Target, the CUB domain of ovochymase from Halocynthia roretzi: CGGIRELLTDHGEFSSKHYPNYYDADSICECFITAPTGKTIELNFLSFRLAGSDCADNVAIYDGLNSSYPRIIRLCINQGFNVTVPSSSNTMFVSFKTDGQVQDVGFEAYYYFS

Starting design, a 68-residue minibinder: GNSSPSRKERLEYFKELLEFRSEILKIHIEEIKEILKNNKKLSKKDIIKLRVLTRSVKEAKKKIKKLA

A model of the two together, with the target as the first chain:
């Protein structure tokens, strides 16, 4: 992770960079998902474990193409475990940011178009 | 950064994941059985969820066996 990845298939899986090994400190991993017009996106977490207690390491999910769009949810620690996140339109942006302190396994997610 | 997870910590993690994902898979299989009992078609969503959960359970079992 360290760039933007576009996900165009009608279902797929992605994870934090080193999953299930510990993720990198001081990093940003960004993905966006684009469904055909008229469809929405459902994102599901298969696993989710982030370090710390202050949400410095977090996954933020936005209802659109980038972080200037409304944020649907911000997940840290174990908050993403078994969470489902729907979009309202055909795009979704996922941002994973980490600080320099402590790391953990990260996350593994799958999505499909609705 | 800091330490990587130990072999014991990784084993415990995958055991917890296996237990949780197995329960979710069981619930989803019962949902699928009910759909089929009522002569309804499985949606693409139902099939994708089944495939992903099945693979996740199999992968967790494989990781546990490797680490044990």
């Amino acid at each position: 992770c360290g760039g933007i990845r576009e996900l165009l298939t009608d279902h797929g899986e992605f994870s934090s960079k080193h999953y299930p090994n510990y993720y990198d400190a001081d990093s940003i991993c960004e993905c966006f998902i684009t469904a055909p017009t008229g469809k929405t996106i459902e994102l599901n977490f298969l696993s989710f474990r982030l370090a710390g207690s202050d949400c410095a390491d977090n996954v933020a999910i936005y209802d659109g193409l980038n972080s200037s769009y409304p944020r649907i949810i911000r997940l840290c620690i174990n908050q993403g475990f078994n969470v489902t996140v729907p979009s309202s339109s055909n795009t979704m942006f996922v941002s994973f940011k980490t600080d320099g302190q402590v790391q953990d396994v990260g996350f593994e997610a799958y999505y499909y178009f609705s | 950064g800091n330490s990587s997870p130990s072999r014991k910590e990784r084993l415990e993690y995958f055991k917890e994941l296996l237990e949780f994902r197995s329960e979710i898979l069981k619930i989803h299989i019962e949902e699928i059985k009910e759909i089929l009992k009522n002569n309804k078609k499985l949606s693409k969503k139902d099939i994708i969820k089944l495939r992903v959960l099945t693979r996740s359970v199999k992968e967790a079992k494989k990781k546990i066996k490797k680490l044990a």

The site spans a set of target strands and the loops beside them. The strands present His11, Glu13, Leu46, Glu108, Tyr110 and Tyr112, and the loops add Asp10, Tyr19, Pro20, Tyr22, Arg49, Phe81 and residues 101 to 105. The binder's N-terminal loop and first helix lie mainly against the loops, while its second helix runs across the strands. All structures and binding changes here come from computation, and none has been checked by experiment. Each step makes substitutions in the baseline, the best design up to that point, and is compared with it.

Step 1, Lys63Gln, gives a far better predicted binder. Lys63, on the second helix, only grazes the target's Pro20, whereas glutamine packs against it. A shorter, neutral side chain may settle more easily on a nonpolar ring. Other contacts change too: the binder's N-terminal loop gains hydrogen bonds to the target's Tyr22 and Gln103 backbone, while binder Tyr13 loses its hydrogen bond to target Tyr19 and binder Lys45 its salt bridge to target Glu42. The gain may therefore not be purely local. Gln63 enters the baseline.

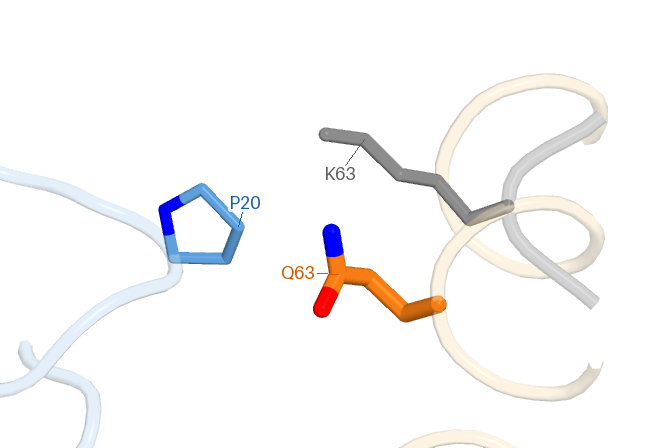
Lys63Gln beside the target's Pro20, with the old side chain in gray, the new one in orange and target residues in blue. Throughout, dashed lines are the polar contacts of just the one model drawn; the discussion ignores those that don't recur across predictions.

Step 2 is Lys44Tyr, which scores about level with the baseline. On the second helix, Lys44 forms a salt bridge with the target's Asp10. Tyrosine gives this up to pack on the target's Tyr112 and hydrogen bond to the backbone of its Phe113. The exchange appears to be an even one, and lysine stays.

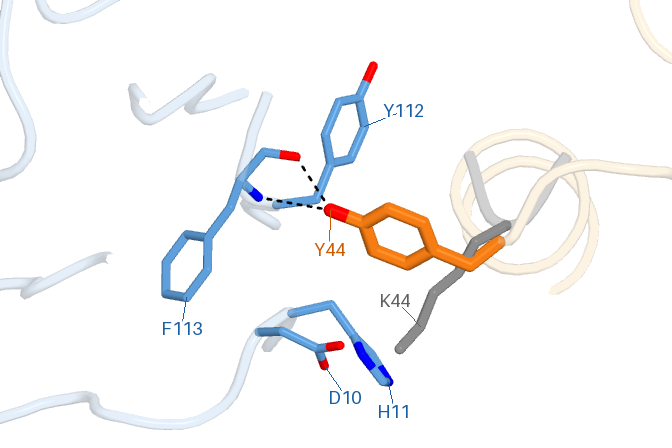
Lys44Tyr with the target's Asp10, His11, Tyr112 and Phe113.

In step 3, Arg10Asp is predicted to improve binding. Arg10, on the first helix, packs on the target's Tyr22. Aspartate keeps that packing, adds a hydrogen bond to the same tyrosine and forms a salt bridge with the target's Arg49, which also gains a hydrogen bond from the backbone of binder Glu9. Turning a positive charge into a negative one next to an arginine plausibly outweighs both the nearness of the target's Asp104 and the loss of the N-terminal contacts gained in step 1. Asp10 is carried forward.

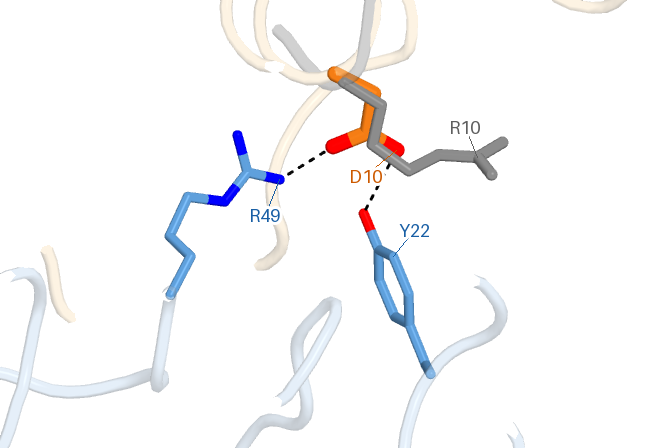
Arg10Asp with the target's Tyr22 and Arg49.

Ser4Pro, in step 4, leaves predicted binding essentially unchanged. Serine in the N-terminal loop hardly reaches the target's Val102, and proline packs on it. Binder Arg21 also picks up a hydrogen bond to the backbone of target Leu46. These additions bring no clear benefit, and the baseline keeps serine.

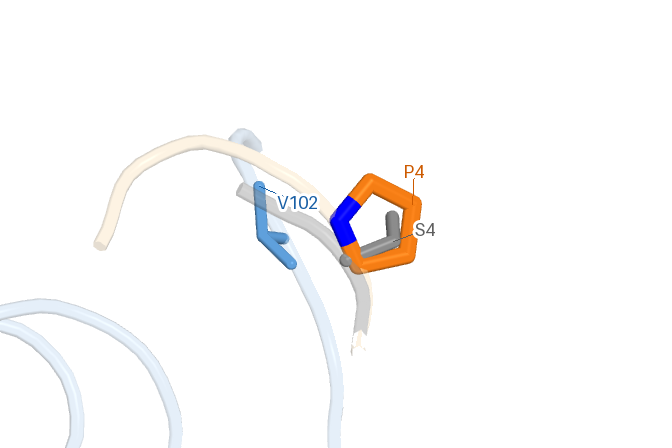
Ser4Pro beside the target's Val102.

Step 5 makes Asp10Glu, and the variant is predicted to bind far more weakly. Glutamate has the same charge and just one more methylene, yet it holds none of aspartate's contacts with the target's Tyr22 and Arg49. The whole binder shifts. Its Glu16 now pairs with target Arg49, and its Tyr13 leaves target Phe48 and Phe81 for Tyr19 and Val105. Charge alone is evidently not enough, and the carboxylate probably has to sit at aspartate's shorter reach. Asp10 remains.

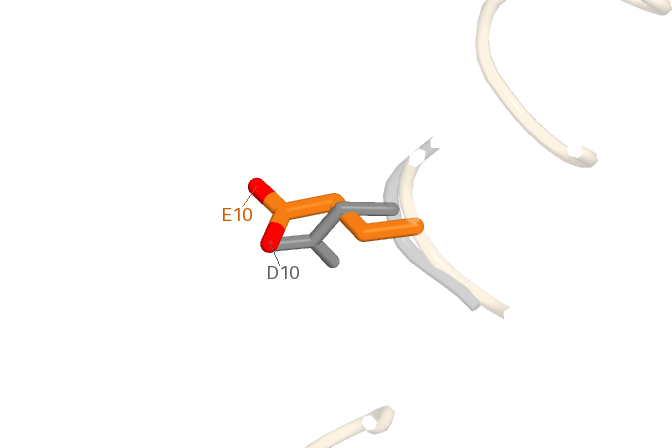
Asp10Glu, with the old binder laid onto the new pose and no target residue near enough to be drawn.

Step 6 combines Ser3Tyr + Ser4Pro + Val52Ser + Lys66Arg and yields a better predicted binder. On the second helix, Val52 packs on the target's Glu13, Leu46 and Tyr110. Serine loses Leu46, keeps the other contacts and adds a hydrogen bond to Glu13, a natural partner for a hydroxyl. Pro4 again packs on target Val102, which Tyr3 only brushes, as Ser3 did. Lys66 grazes target Asn21, while Arg66 has no lasting contact. Elsewhere, binder Lys49 gains packing on target Tyr110, and binder Lys44 moves from target Asp10 to His11. Ser52 is a tempting explanation, since Ser4Pro alone made little difference, but its effect is not isolated. All four substitutions join the baseline.

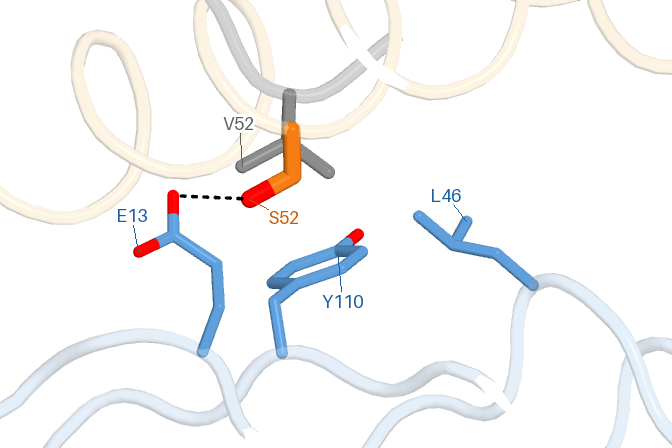
Val52Ser with the target's Glu13, Leu46 and Tyr110.

With Asp10Arg + Arg21Gln + Ser52Asn + Gln63Met, step 7 scores far below the baseline. The variant cannot be placed reliably on the target, so only the old contacts are known. The substitutions remove the aspartate that pairs with target Arg49, the arginine that packs on target Leu46 and hydrogen bonds to Asn82, the hydroxyl that meets target Glu13, and the glutamine on target Pro20. Undoing step 3 may contribute, but the loss cannot be assigned to any one of them. None is kept.

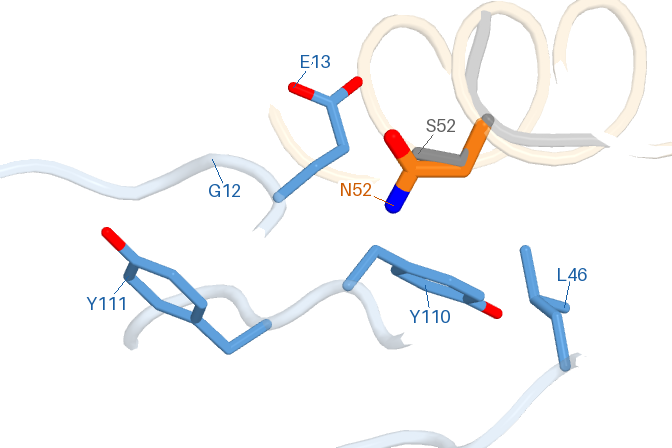
Ser52Asn, with the variant laid onto the earlier design's pose, near the target's Glu13, Leu46 and Tyr110.

Step 8, Glu59His, is predicted to tighten binding. Glu59, on the second helix, packs on the target's Pro20, and histidine packs on both Pro20 and Tyr19. A flat, largely neutral ring probably suits these two rings better than a carboxylate does, and it also removes a negative charge from the vicinity of target Glu108. Binder Lys44 regains its salt bridge to target Asp10, and the backbone of binder Ser52 adds a hydrogen bond to target Glu13. His59 becomes part of the baseline.

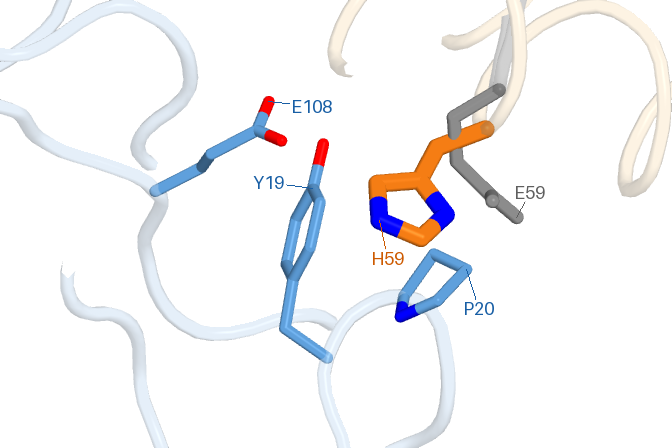
Glu59His with the target's Tyr19, Pro20 and Glu108.

In step 9, Ile48Tyr + Lys49Val + Ser56Tyr + His59Ile makes a much poorer predicted binder. All four positions are on the second helix. Ile48 packs on the target's His11, Gly12, Glu13 and Tyr110, whereas tyrosine packs only on His11 and Tyr110 and hydrogen bonds to the Gly12 backbone. Val49 scarcely reaches target Tyr110, on which lysine rested. Tyr56 trades serine's hydrogen bond to target Glu108 for packing on Glu108 and Leu46, and Ile59 keeps target Pro20 but loses Tyr19. Binder Lys44, Lys45 and Arg51 also lose polar contacts, although Arg55 gains a salt bridge to target Glu108. The helix seems to fit the strands less well, with no single cause identifiable, and the set is dropped.

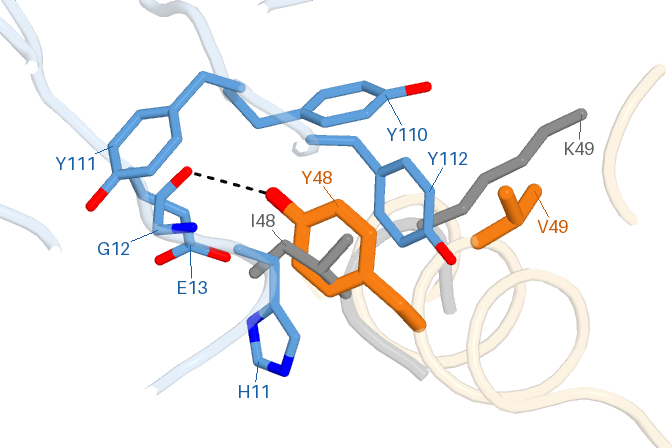
Ile48Tyr + Lys49Val with the target's His11, Gly12, Glu13, Tyr110 and Tyr112.

Step 10 is Ser52Arg, which is predicted to impair binding severely. Serine lies against the target's Glu13 and Tyr110 and hydrogen bonds to Glu13 through both side chain and backbone. Arginine might seem a good partner for that glutamate, but the variant has no dependable bound pose. Valine and serine both fit here, so the likely obstacle is too little room for a long side chain. Ser52 stays.

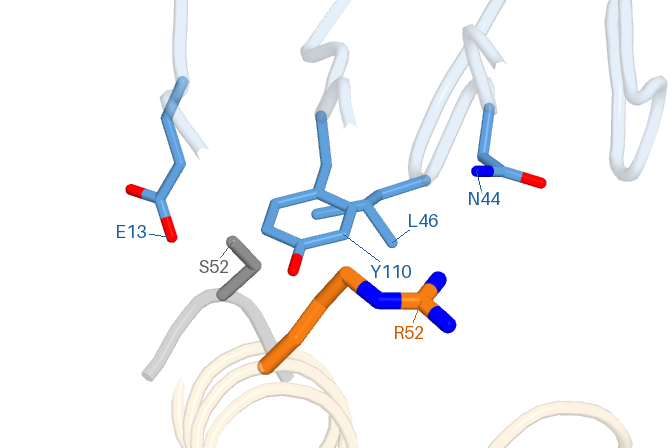
Ser52Arg with the target's Glu13, Asn44, Leu46 and Tyr110.

Lys45Arg, in step 11, is predicted to bind about as tightly as the baseline. Both side chains pack on the target's Tyr112 and hydrogen bond to it, and arginine also forms a salt bridge with target Glu42. Against that, binder Lys44 loses its bridge to target Asp10, and binder Ile48 and Ser52 each give up some contact with target Glu13. Gains and losses may simply cancel. Lysine is retained.

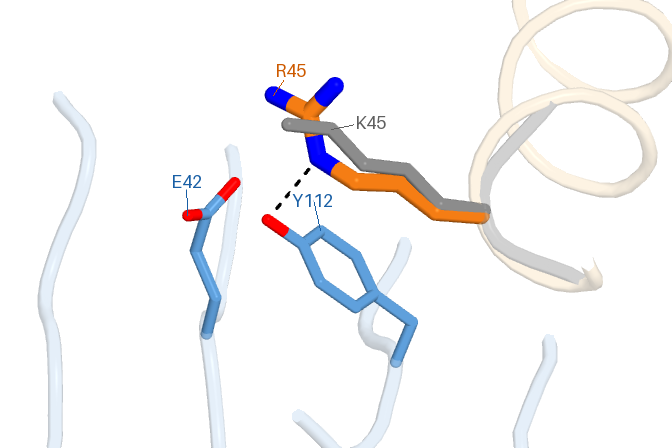
Lys45Arg with the target's Glu42 and Tyr112.

In step 12, Lys49Arg has no appreciable effect on predicted binding. Either residue packs on the target's Tyr110, and the only addition is packing between binder Arg55 and target Glu13. The two long, basic side chains appear interchangeable against this ring, and the baseline keeps Lys49.

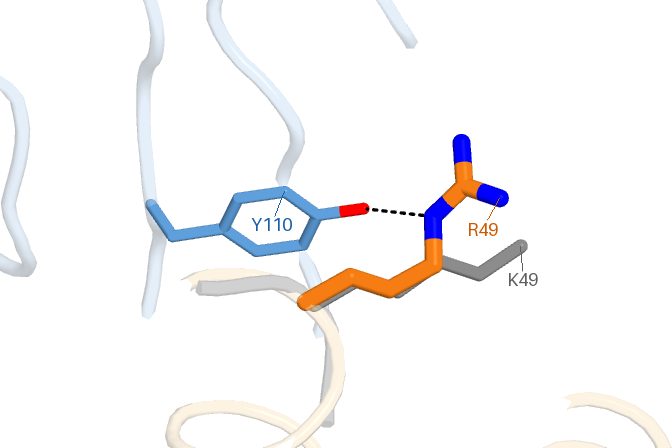
Lys49Arg beside the target's Tyr110.

Step 13, Ser56Arg, scores well below the baseline, by a large margin. Serine hydrogen bonds to the target's Glu108, and with arginine no convincing complex emerges. As at position 52, opposite charge does not make up for replacing the small hydroxyl side chain. Crowding is a reasonable guess, consistent with the poor result for the set containing Tyr56, but there are no new contacts to confirm it. Ser56 is kept.

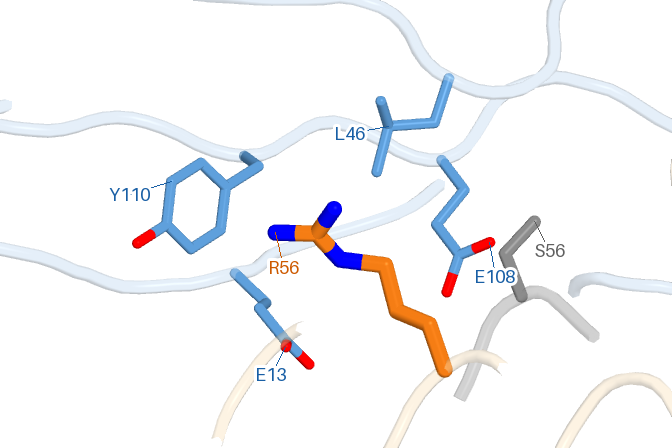
Ser56Arg with the target's Glu13, Leu46, Glu108 and Tyr110.

Step 14 makes Phe14Tyr, a far poorer predicted binder. Phe14, on the first helix, packs on the target's Pro20 and Val105. Tyrosine adds only a hydroxyl, yet the binder no longer takes up a well-defined position. The tip of the ring may sit in a snug, nonpolar spot with neither room nor a partner for that group. Phenylalanine remains.

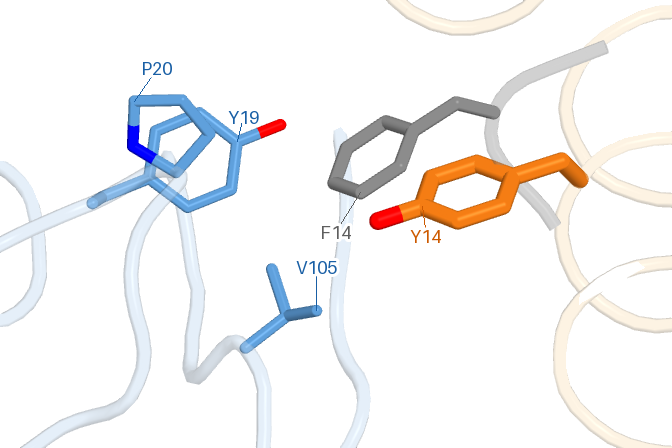
Phe14Tyr with the target's Tyr19, Pro20 and Val105.

Ile48Ala, in step 15, is predicted to weaken binding greatly. Alanine still touches the target's His11 and Tyr110 but no longer reaches Gly12 or Glu13, and the backbone hydrogen bond from binder Glu9 to target Arg49 disappears. The methyl group probably leaves empty some of the space that isoleucine fills. Ile48 stays.

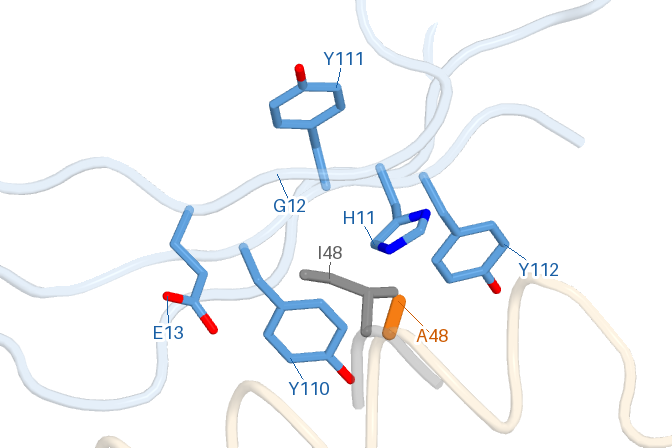
Ile48Ala with the target's His11, Gly12, Glu13 and Tyr110.

Step 16 is Ile48Tyr on its own, and it scores far below the baseline. Tyrosine packs on and hydrogen bonds to the target's His11, but loses isoleucine's contacts with Gly12, Glu13 and Tyr110. Binder Arg51 loses its salt bridge to target Glu13, and binder Ser52 its packing and backbone hydrogen bond there. This substitution alone could account for step 9, though that does not clear the other three. With both a smaller and a larger residue faring badly, position 48 seems to depend on a close match of shape, and isoleucine is retained.

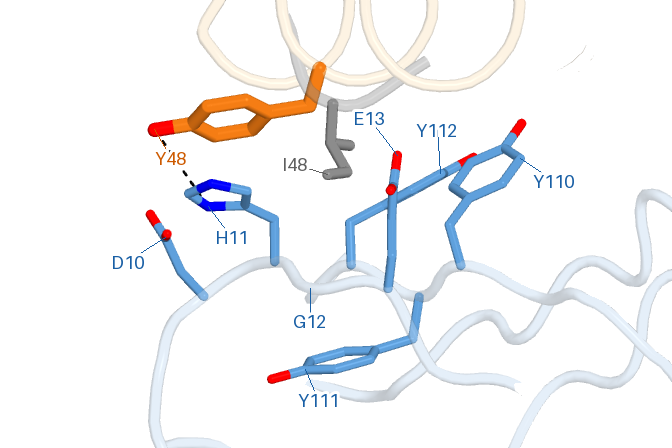
Ile48Tyr with the target's His11, Gly12, Glu13 and Tyr110.

The best design overall is the baseline reached in step 8, carrying Ser3Tyr + Ser4Pro + Arg10Asp + Val52Ser + Glu59His + Lys63Gln + Lys66Arg. It is predicted to bind far more tightly than the starting design, and its interface is modelled with confidence.

Final design: GNYPPSRKEDLEYFKELLEFRSEILKIHIEEIKEILKNNKKLSKKDIIKLRSLTRSVKHAKKQIKRLA

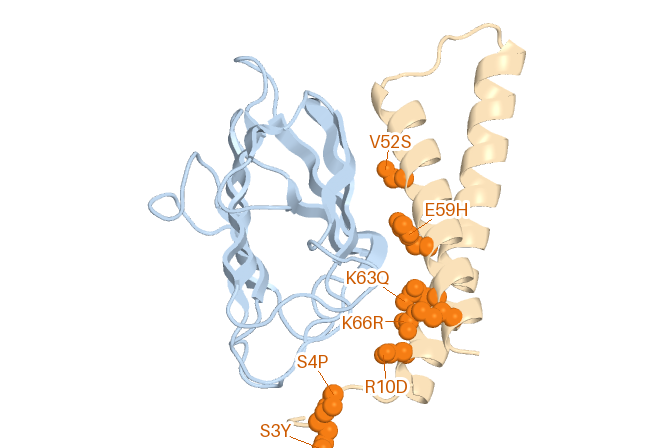
The whole final complex, with the target in pale blue, the binder in pale orange and the side chains that differ from the start as orange spheres.

On the first helix, the predictions favor aspartate at position 10, facing the target's Tyr22 and Arg49, and phenylalanine at 14, against its Pro20 and Val105. Binder Tyr13, Leu17, Phe20 and Arg21 extend the interface over the target's residues 46 to 49, Phe81 and Asn82, although none is tested singly.

On the second helix, they favor a branched aliphatic residue, isoleucine, at 48, covering the target's His11 to Glu13 and Tyr110. Small hydroxyl side chains at 52 and 56 suit the target's Glu13 and Glu108, with binder Arg51 and Arg55 supplying salt bridges to Glu13. Near the target's Tyr19 and Pro20, histidine at 59 and glutamine at 63 are preferred to the charged residues they replace. Positions 4, 44, 45 and 49 accept the single substitutions made there with little predicted gain or loss.

The changes to avoid are mostly ones that appear to upset a close fit: glutamate at 10, tyrosine at 14, alanine or tyrosine at 48, and arginine at 52 or 56, even with an acidic target residue close by.